Designing a minibinder against a Bacteroidota cupin protein

The starting design is an 85-residue helical minibinder whose first two helices lie across the strands of a cupin domain-containing protein from Bacteroidota.

Target: MSKFLKNLCSQERNISLNSQFKITTLLFLCLMGCKNKTTIPDPLQAGWNNQSVCVVVEDNPKIRVLKCTFPPGVGHERHYHAAHFGYTIKGSKFRIKDTTGTREIDVPTGTEFYNEGIEWHEVLNIGDSIAEFLIIEPKTNSDK

Starting binder: GQQQQQQNKSLEKILKMMMAAKKIMEAIEEIIKDPANNNLSPETFELLKEFLEKLKKYYRRLKRLAGKKASSKGDKKILEIMAAF

Co-folded model of the target and the binder:
């Protein structure tokens, strides 16, 4: 219960036995509320300083294609990715923050990548050039 | 041992990436096959065609990587970018 529920906002609710019934009901509602409160936006919904950084290139029953653009000093605030294929149209240097910490990497122009999903990350263009990415999300159920 | 187990995990990741790339190529091919029925603008049609060629190149690179050890600086950079994006 302790470590598993830390990410579900229930670890900090240390409650006496006498109120456990009401707190169990409240914990269930809190878990639903924490899930709703911690619903992380997708790449299109998330932006930078209240501005979108991605535009829809294609959206049909089979795929969604986004083009995401990051001038120097612009990033993408915390967001998740479902399974996706990516292409670096124009590269730059990026600072990446995720569950494992923060790191800086050079992302070369023309790099292709695939990821089965990202729970969340935040990225920042710390280089001197505009970065652009193409992100392709399949809409069919992924085979794992 | 551990060394063989780590090599098997790396190959498994590459094979999964190849399957995902192939699924995406097939989805794009299906869409561009019938652009009128899929309401593709001429710009979107050309973009998807160009991207499909890049996916084919990516697939061939993964196939080469699956056939040998990931030992070059280029191979390490690919793995680093995959972990970040």
């Amino acid at each position: 219960m302790s470590k598993f529920l830390k990410n579900l906002c229930s670890q900090e609710r240390n409650i006496s036995l006498n109120s456990q019934f009401k707190i169990t009901t409240l914990l269930f509602l809190c878990l639903m509320g924490c899930k709703n409160k911690t619903t992380i936006p997708d790449p299109l919904q998330a932006g930078w300083n209240n501005q979108s950084v991605c535009v829809v290139v294609e959206d049909n029953p089979k795929i969604r294609v986004l083009k995401c653009t990051f001038p120097p000093g612009v990033g993408h605030e915390r967001h998740y990715h479902a399974a996706h294929f990516g292409y670096t149209i124009k590269g730059s240097k990026f600072r990446i923050k995720d569950t494992t910490g923060t790191r800086e990497i050079d992302v070369p122009t023309g790099t292709e990548f695939y990821n089965e999903g990202i729970e969340w990350h935040e990225v920042l263009n710390i280089g001197d050039s505009i970065a652009e990415f193409l992100i392709i999300e399949p809409k069919t159920n992924s085979d794992k | 041992g551990q060394q063989q187990q780590q090599q098997n995990k790396s190959l498994e990741k590459i094979l999964k990436m190849m399957m995902a790339a192939k699924k995406i190529m097939e989805a794009i091919e299906e869409i561009i096959k019938d652009p009128a029925n899929n309401n593709l603008s001429p710009e979107t049609f050309e973009l998807l065609k160009e991207f499909l060629e890049k996916l084919k190149k990516y697939y061939r690179r993964l196939k080469r990587l699956a056939g040998k050890k990931a030992s070059s600086k280029g191979d390490k950079k690919i793995l680093e970018i995959m972990a970040a994006f």

On helix 1, Met17 and Ala20 meet target Tyr114, Ile24 meets target Phe85 and Ile136, and Ala27 and Ile31 meet target Ile63. Binder Lys16 and Glu30 form salt bridges with target Glu116 and Lys62, respectively. On helix 2, Phe51, Lys54, Leu55 and Tyr58 cover the patch around target Phe85 and Tyr87.

All structures and binding outcomes here are computed, not measured. Each variant carries substitutions in the binder and is compared with the baseline, the best design so far.

1. Does Glu30 to Arg improve, impair or maintain binding? Result: It likely impairs it. Glu30 pairs with target Lys62, whereas the variant has no reliably modelled pose. Placing a positive charge beside that lysine plausibly turns attraction into repulsion.

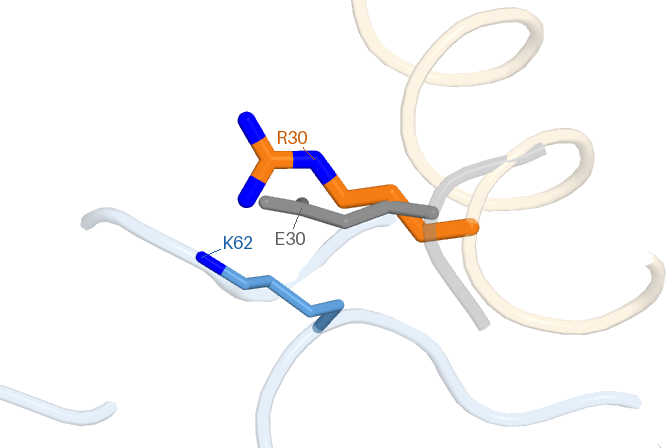
Glu30 to Arg near target Lys62, with the old side chain gray, the new one orange and target residues blue. Throughout, dashed lines are the polar contacts of just the one model drawn; the description keeps to bonds found in a majority of the models.

2. What consequence does Tyr58 to Glu have for binding? Result: Essentially none is predicted. This helix 2 position trades ring packing on target Phe85 for contact with the like-charged target Glu112. That looks unfavorable, though a new contact between binder Thr44 and target Val57 may compensate.

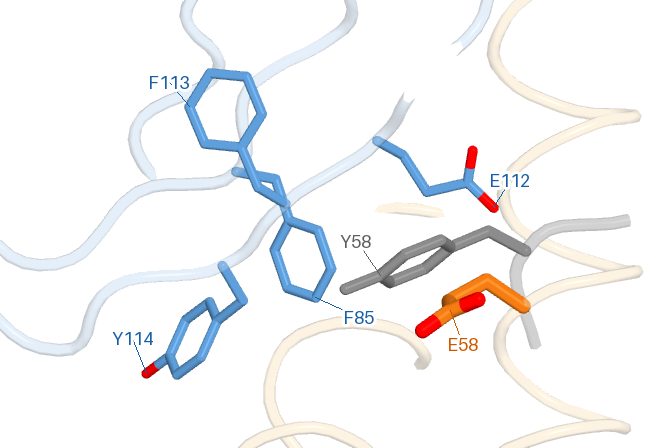
Tyr58 to Glu near target Phe85, Glu112, Phe113 and Tyr114.

3. With Leu47 to Met and Glu80 to Phe, does the binder hold more tightly or more loosely? Result: Neither; predicted binding is similar. Both positions previously lacked steady contacts. Met47 on helix 2 now reaches target Val57 and Leu134, and Phe80 on helix 3 reaches target Arg103 and Ile105, yet the added packing brings no evident advantage.

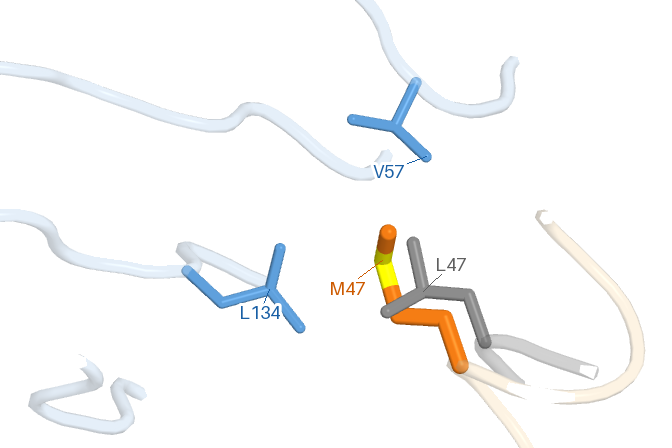
Leu47 to Met near target Val57 and Leu134.

4. What is expected of binding after Leu47 to Asp and Leu48 to Gln? Result: Decline. Leu47 has no steady contact and Leu48 only grazes target Val65, but no dependable pose emerges without them. Polar replacements may destabilize helix 2 or suit the nearby hydrophobic surface poorly.

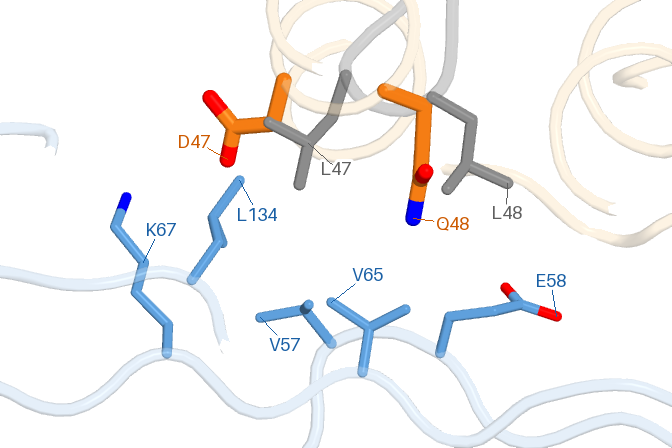
Leu47 to Asp and Leu48 to Gln near target Val57, Glu58, Val65, Lys67 and Leu134.

5. Suppose Phe51 to Leu and Tyr58 to Phe are present. Is the binder poorer? Result: No, it is predicted to be far better, and becomes the baseline. Position 51 keeps target Ile136 while exchanging target Phe85 and Tyr87 for Leu134. Phe58, lacking the hydroxyl, extends from target Phe85 to Glu112, Phe113 and Tyr114. Binder Arg61 gains a salt bridge with target Glu112, and binder Met82 a backbone hydrogen bond with target Tyr114. The pair may seat helix 2 better, but the credit cannot be divided.

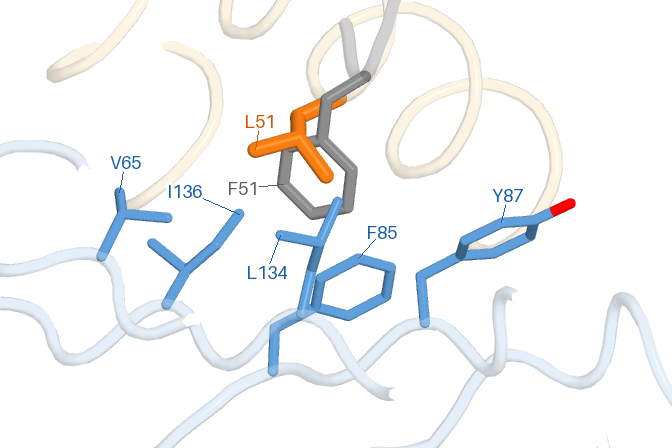
Phe51 to Leu near target Val65, Phe85, Tyr87, Leu134 and Ile136.

6. Do Ile31 to Asn and Lys57 to Val improve, impair or maintain binding? Result: They likely impair it greatly. Ile31 rests against target Asn60, Lys62 and Ile63; asparagine hydrogen-bonds to the first and keeps the last, but loses Lys62. Val57 on helix 2 forfeits the lysine's salt bridge with target Glu112. Either loss could be responsible.

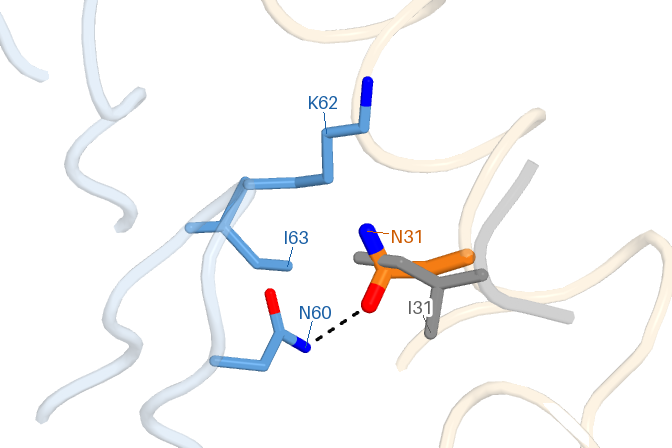
Ile31 to Asn near target Asn60, Lys62 and Ile63.

7. What does Phe58 to Met do to binding? Result: Predicted binding becomes much weaker. Methionine retains target Phe85 and Glu112 but loses Phe113 and Tyr114. A flat ring seems to fit this aromatic patch better than a flexible chain, at least alongside Leu51; the starting design tolerated glutamate here.

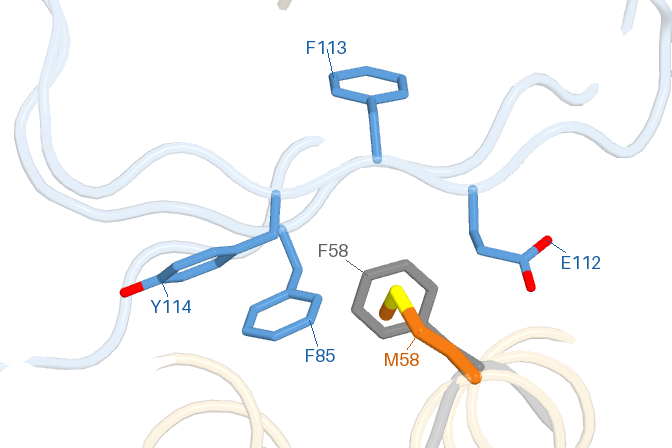
Phe58 to Met near target Phe85, Glu112, Phe113 and Tyr114.

8. Does the Lys54 to His variant bind more tightly or more loosely than the baseline? Result: More tightly, by prediction, so it is carried forward. Histidine keeps the lysine's contact with target Tyr87 and adds target Glu112. Its compact, polar ring may suit a spot between an aromatic and an acidic side chain.

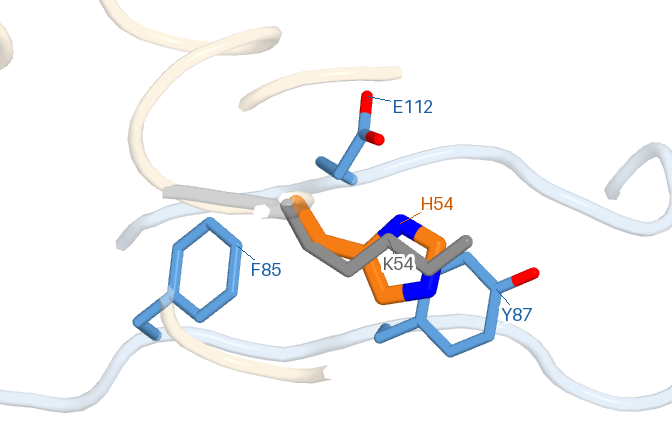
Lys54 to His near target Phe85, Tyr87 and Glu112.

9. How is the expected effect of Leu40 to Arg best summed up? Result: Steep decline. This loop leucine only brushes target Glu58, and arginine forms a salt bridge with it. However, binder Thr44 loses that glutamate, Ile31 loses target Lys62, and Met82 loses its backbone bond to target Tyr114. The new pairing apparently costs more than it supplies.

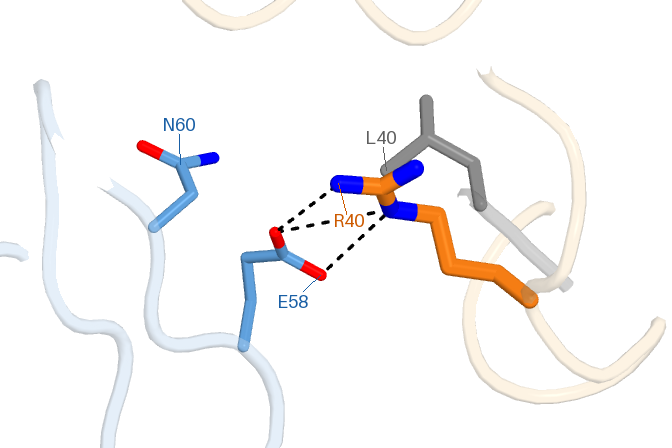
Leu40 to Arg near target Glu58 and Asn60.

10. Would Ile28 to Phe make a poorer binder? Result: Yes, a far poorer one in the model. The ring packs against target Ile63 and Ile136, which isoleucine scarcely reaches. Its bulk may displace neighbors on helix 1, since binder Ile24 loses target Ile136 and Ala27 loses target Lys62.

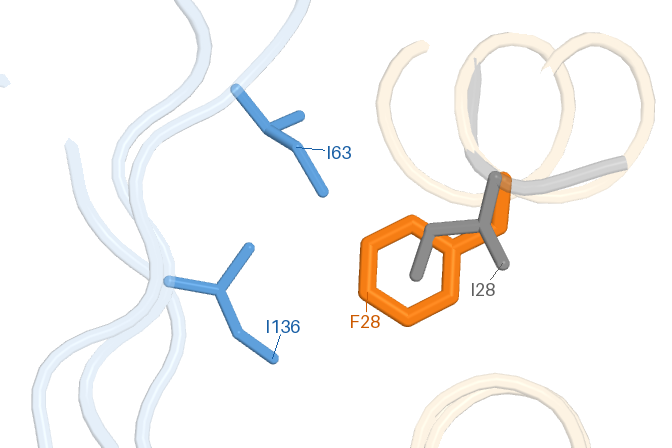
Ile28 to Phe near target Ile63 and Ile136.

11. Does Ile24 to Ala improve, impair or maintain binding? Result: It likely impairs it severely. Isoleucine reaches from helix 1 to target Ile136 and Pro138, while alanine touches only target Phe85. The short side chain probably leaves a hydrophobic space unfilled.

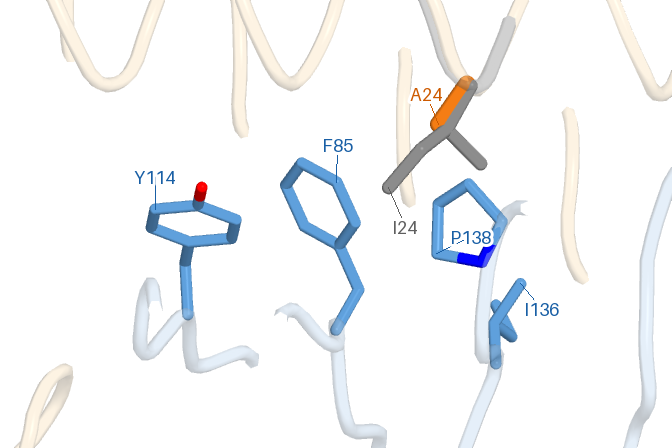
Ile24 to Ala near target Phe85, Tyr114, Ile136 and Pro138.

12. What follows from Lys57 to Leu together with the binder's Phe85 to Glu? Result: Predicted binding becomes much weaker. Leu57 cannot keep the salt bridge with target Glu112. The binder's terminal Phe85 nestles among target Phe94, Ile96, Val107, Phe113, Val123 and Phe133, with a backbone hydrogen bond to target His84. Glutamate holds none of these, and the pose shifts. A charge should suit that greasy pocket badly, although neither substitution is tested alone.

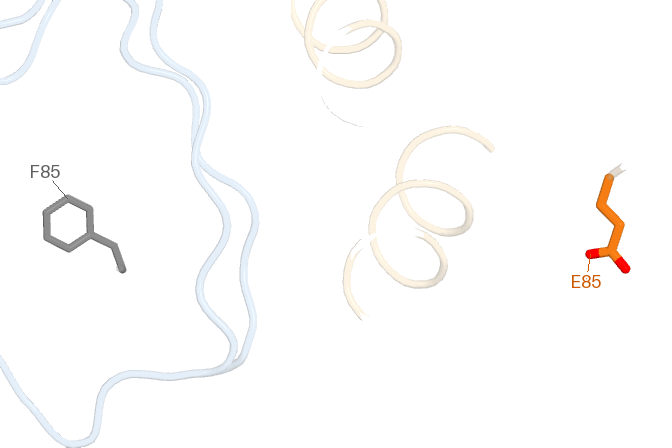
Binder Phe85 to Glu, with the old binder laid onto the new pose and no target residue close enough to draw.

13. With Leu47 to Asp and Ile81 to His, is binding tighter or looser? Result: Far looser, as modelled. Leu47 packs against target Val57 and Leu134 in this baseline; aspartate exchanges them for a salt bridge with target Lys67. His81 on helix 3 loses the isoleucine's faint contacts around target Pro108. Both Asp47 variants fare poorly, suggesting a hydrophobic preference, but each carries a second substitution.

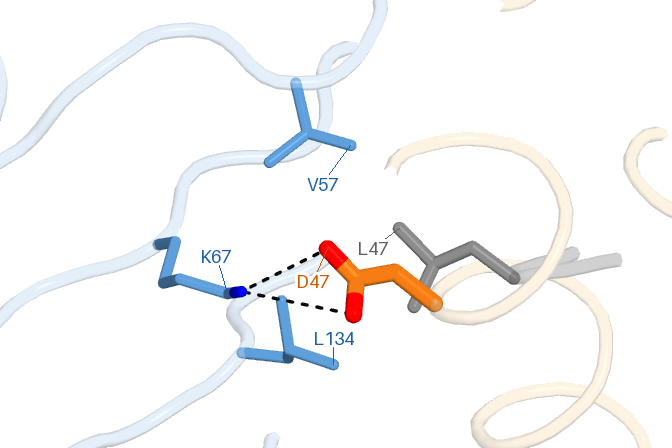
Leu47 to Asp near target Val57, Lys67 and Leu134.

14. What binding change is expected from Glu80 to Gln and Ala83 to Met? Result: None. On helix 3, Gln80 gives up only marginal contacts with target Arg103 and Ile105. Met83 keeps the hydrogen bond to target Asn115, which uses the binder's backbone and so needs no particular side chain.

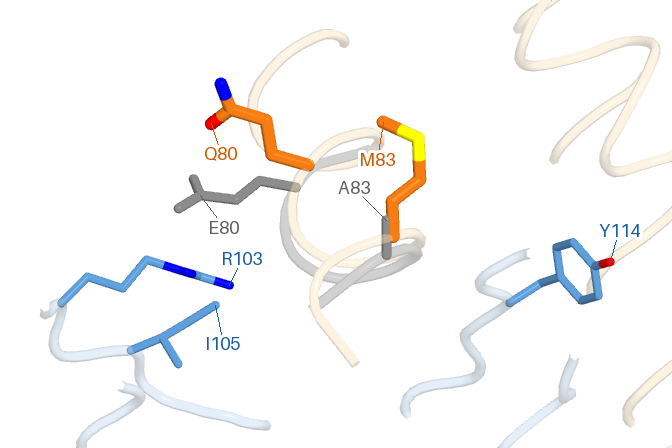
Ala83 to Met and Glu80 to Gln near target Arg103, Ile105 and Tyr114.

15. Suppose Leu55 to Trp and Ala84 to Lys are present. Is the binder poorer? Result: Yes, it is predicted to be much poorer. Tryptophan still meets target Phe85, while Lys84 in the tail loses the alanine's light contacts with target Ile96, Arg103 and Ile105. The pose shifts and binder Phe58 loses target Phe113, perhaps because of crowding at either position.

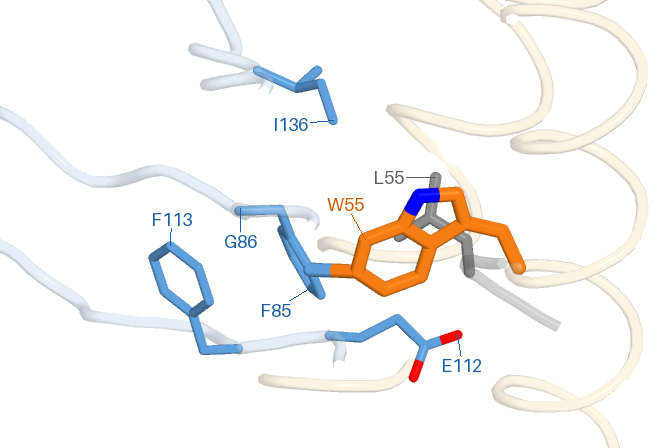
Leu55 to Trp near target Phe85, Gly86, Glu112, Phe113 and Ile136.

16. Does Ala20 to Gly improve, impair or maintain binding? Result: It likely improves it, and this variant becomes the baseline. Position 20 largely releases target Tyr114, but binder Ile24 gains target His84 and Phe85, and His54 also gains target Phe85. Glycine usually destabilizes helices, yet removing the methyl group may let helix 1 settle closer.

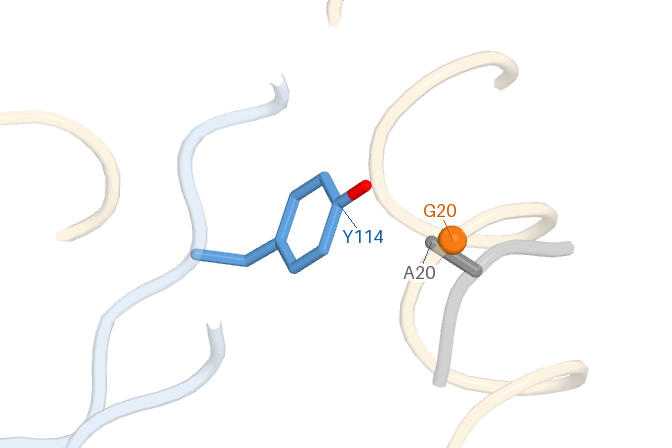
Ala20 to Gly near target Tyr114.

17. What consequence do Leu55 to Ala and Ala83 to Gln have? Result: Predicted binding is about unchanged. Alanine still touches target Phe85, so the full leucine seems dispensable. Gln83 loses the backbone bond to target Asn115 and only skims that area, while a regained salt bridge between binder Arg61 and target Glu112 may compensate.

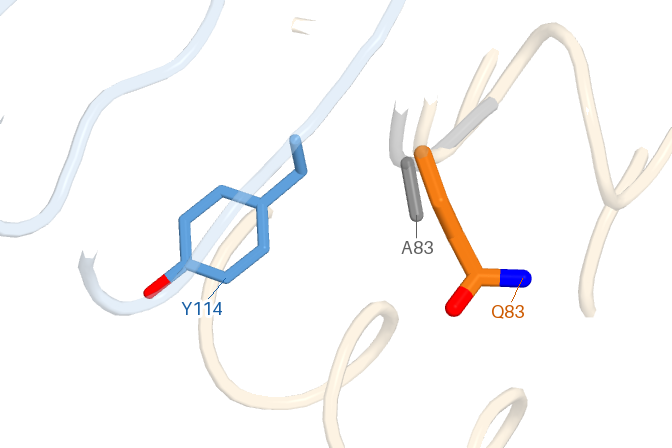
Ala83 to Gln near target Tyr114.

18. Does Ala83 to Gln alone bind more tightly or more loosely than the baseline? Result: Neither; it is expected to bind about as well. Again the bond to target Asn115 disappears and binder Arg61 pairs with target Glu112. This suggests that neither substitution in the previous variant was masking a large effect of the other.

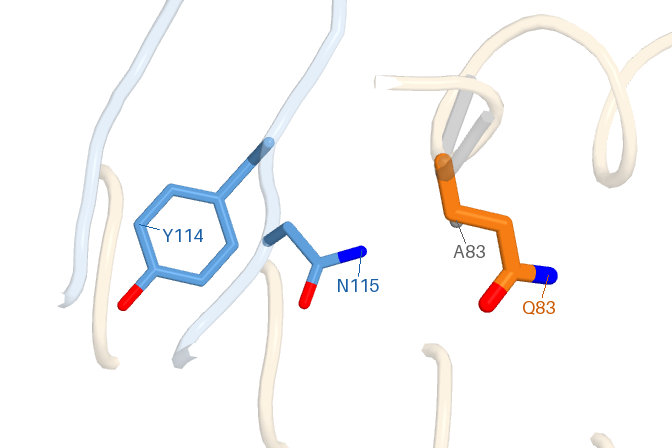
Ala83 to Gln near target Tyr114 and Asn115.

19. Which word describes the predicted effect of Leu55 to Phe? Result: Decline. The ring keeps target Phe85 and adds Ile136, but binder His54 loses target Phe85, Glu80 its salt bridge with target Arg103, and Met82 its backbone bond with target Tyr114. Given the alanine and tryptophan variants, room here appears limited.

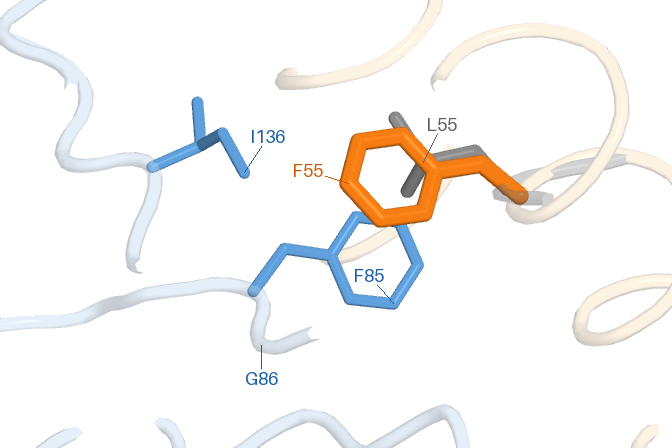
Leu55 to Phe near target Phe85, Gly86 and Ile136.

The best design is variant 16, combining Ala20 to Gly, Phe51 to Leu, Lys54 to His and Tyr58 to Phe. Its interface is confidently modelled, and its predicted binding is far better than the starting design's.

Final binder: GQQQQQQNKSLEKILKMMMGAKKIMEAIEEIIKDPANNNLSPETFELLKELLEHLKKFYRRLKRLAGKKASSKGDKKILEIMAAF

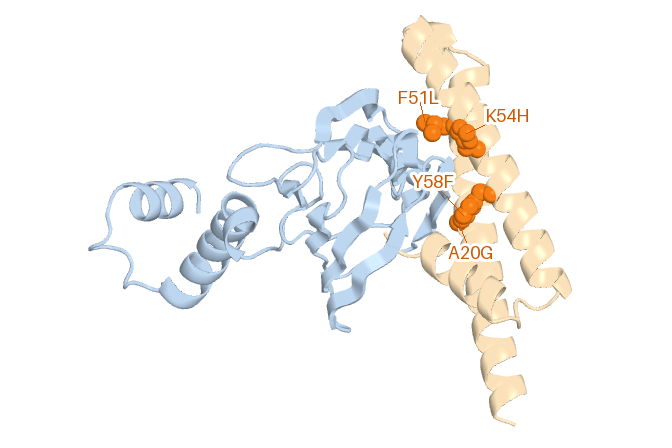
The final complex, with the target pale blue, the binder pale orange and side chains that differ from the start as orange spheres.

The predictions favor well-fitted hydrophobic packing across the target's strands: binder Ile24 against target Ile136 and Pro138, Leu51 against target Leu134 and Ile136, and the Phe58 ring against target Phe85, Phe113 and Tyr114. They also favor glycine at binder position 20, histidine at 54 beside target Tyr87 and Glu112, and glutamate over arginine at 30, near target Lys62. Paired substitutions suggest, less firmly, keeping binder positions 31 and 47 hydrophobic, Lys57 opposite target Glu112, and the terminal phenylalanine in its pocket. Binder positions 80 and 83 appear tolerant. The models argue against shrinking Ile24, putting bulky rings at binder positions 28 or 55, and adding salt bridges at the expense of existing packing.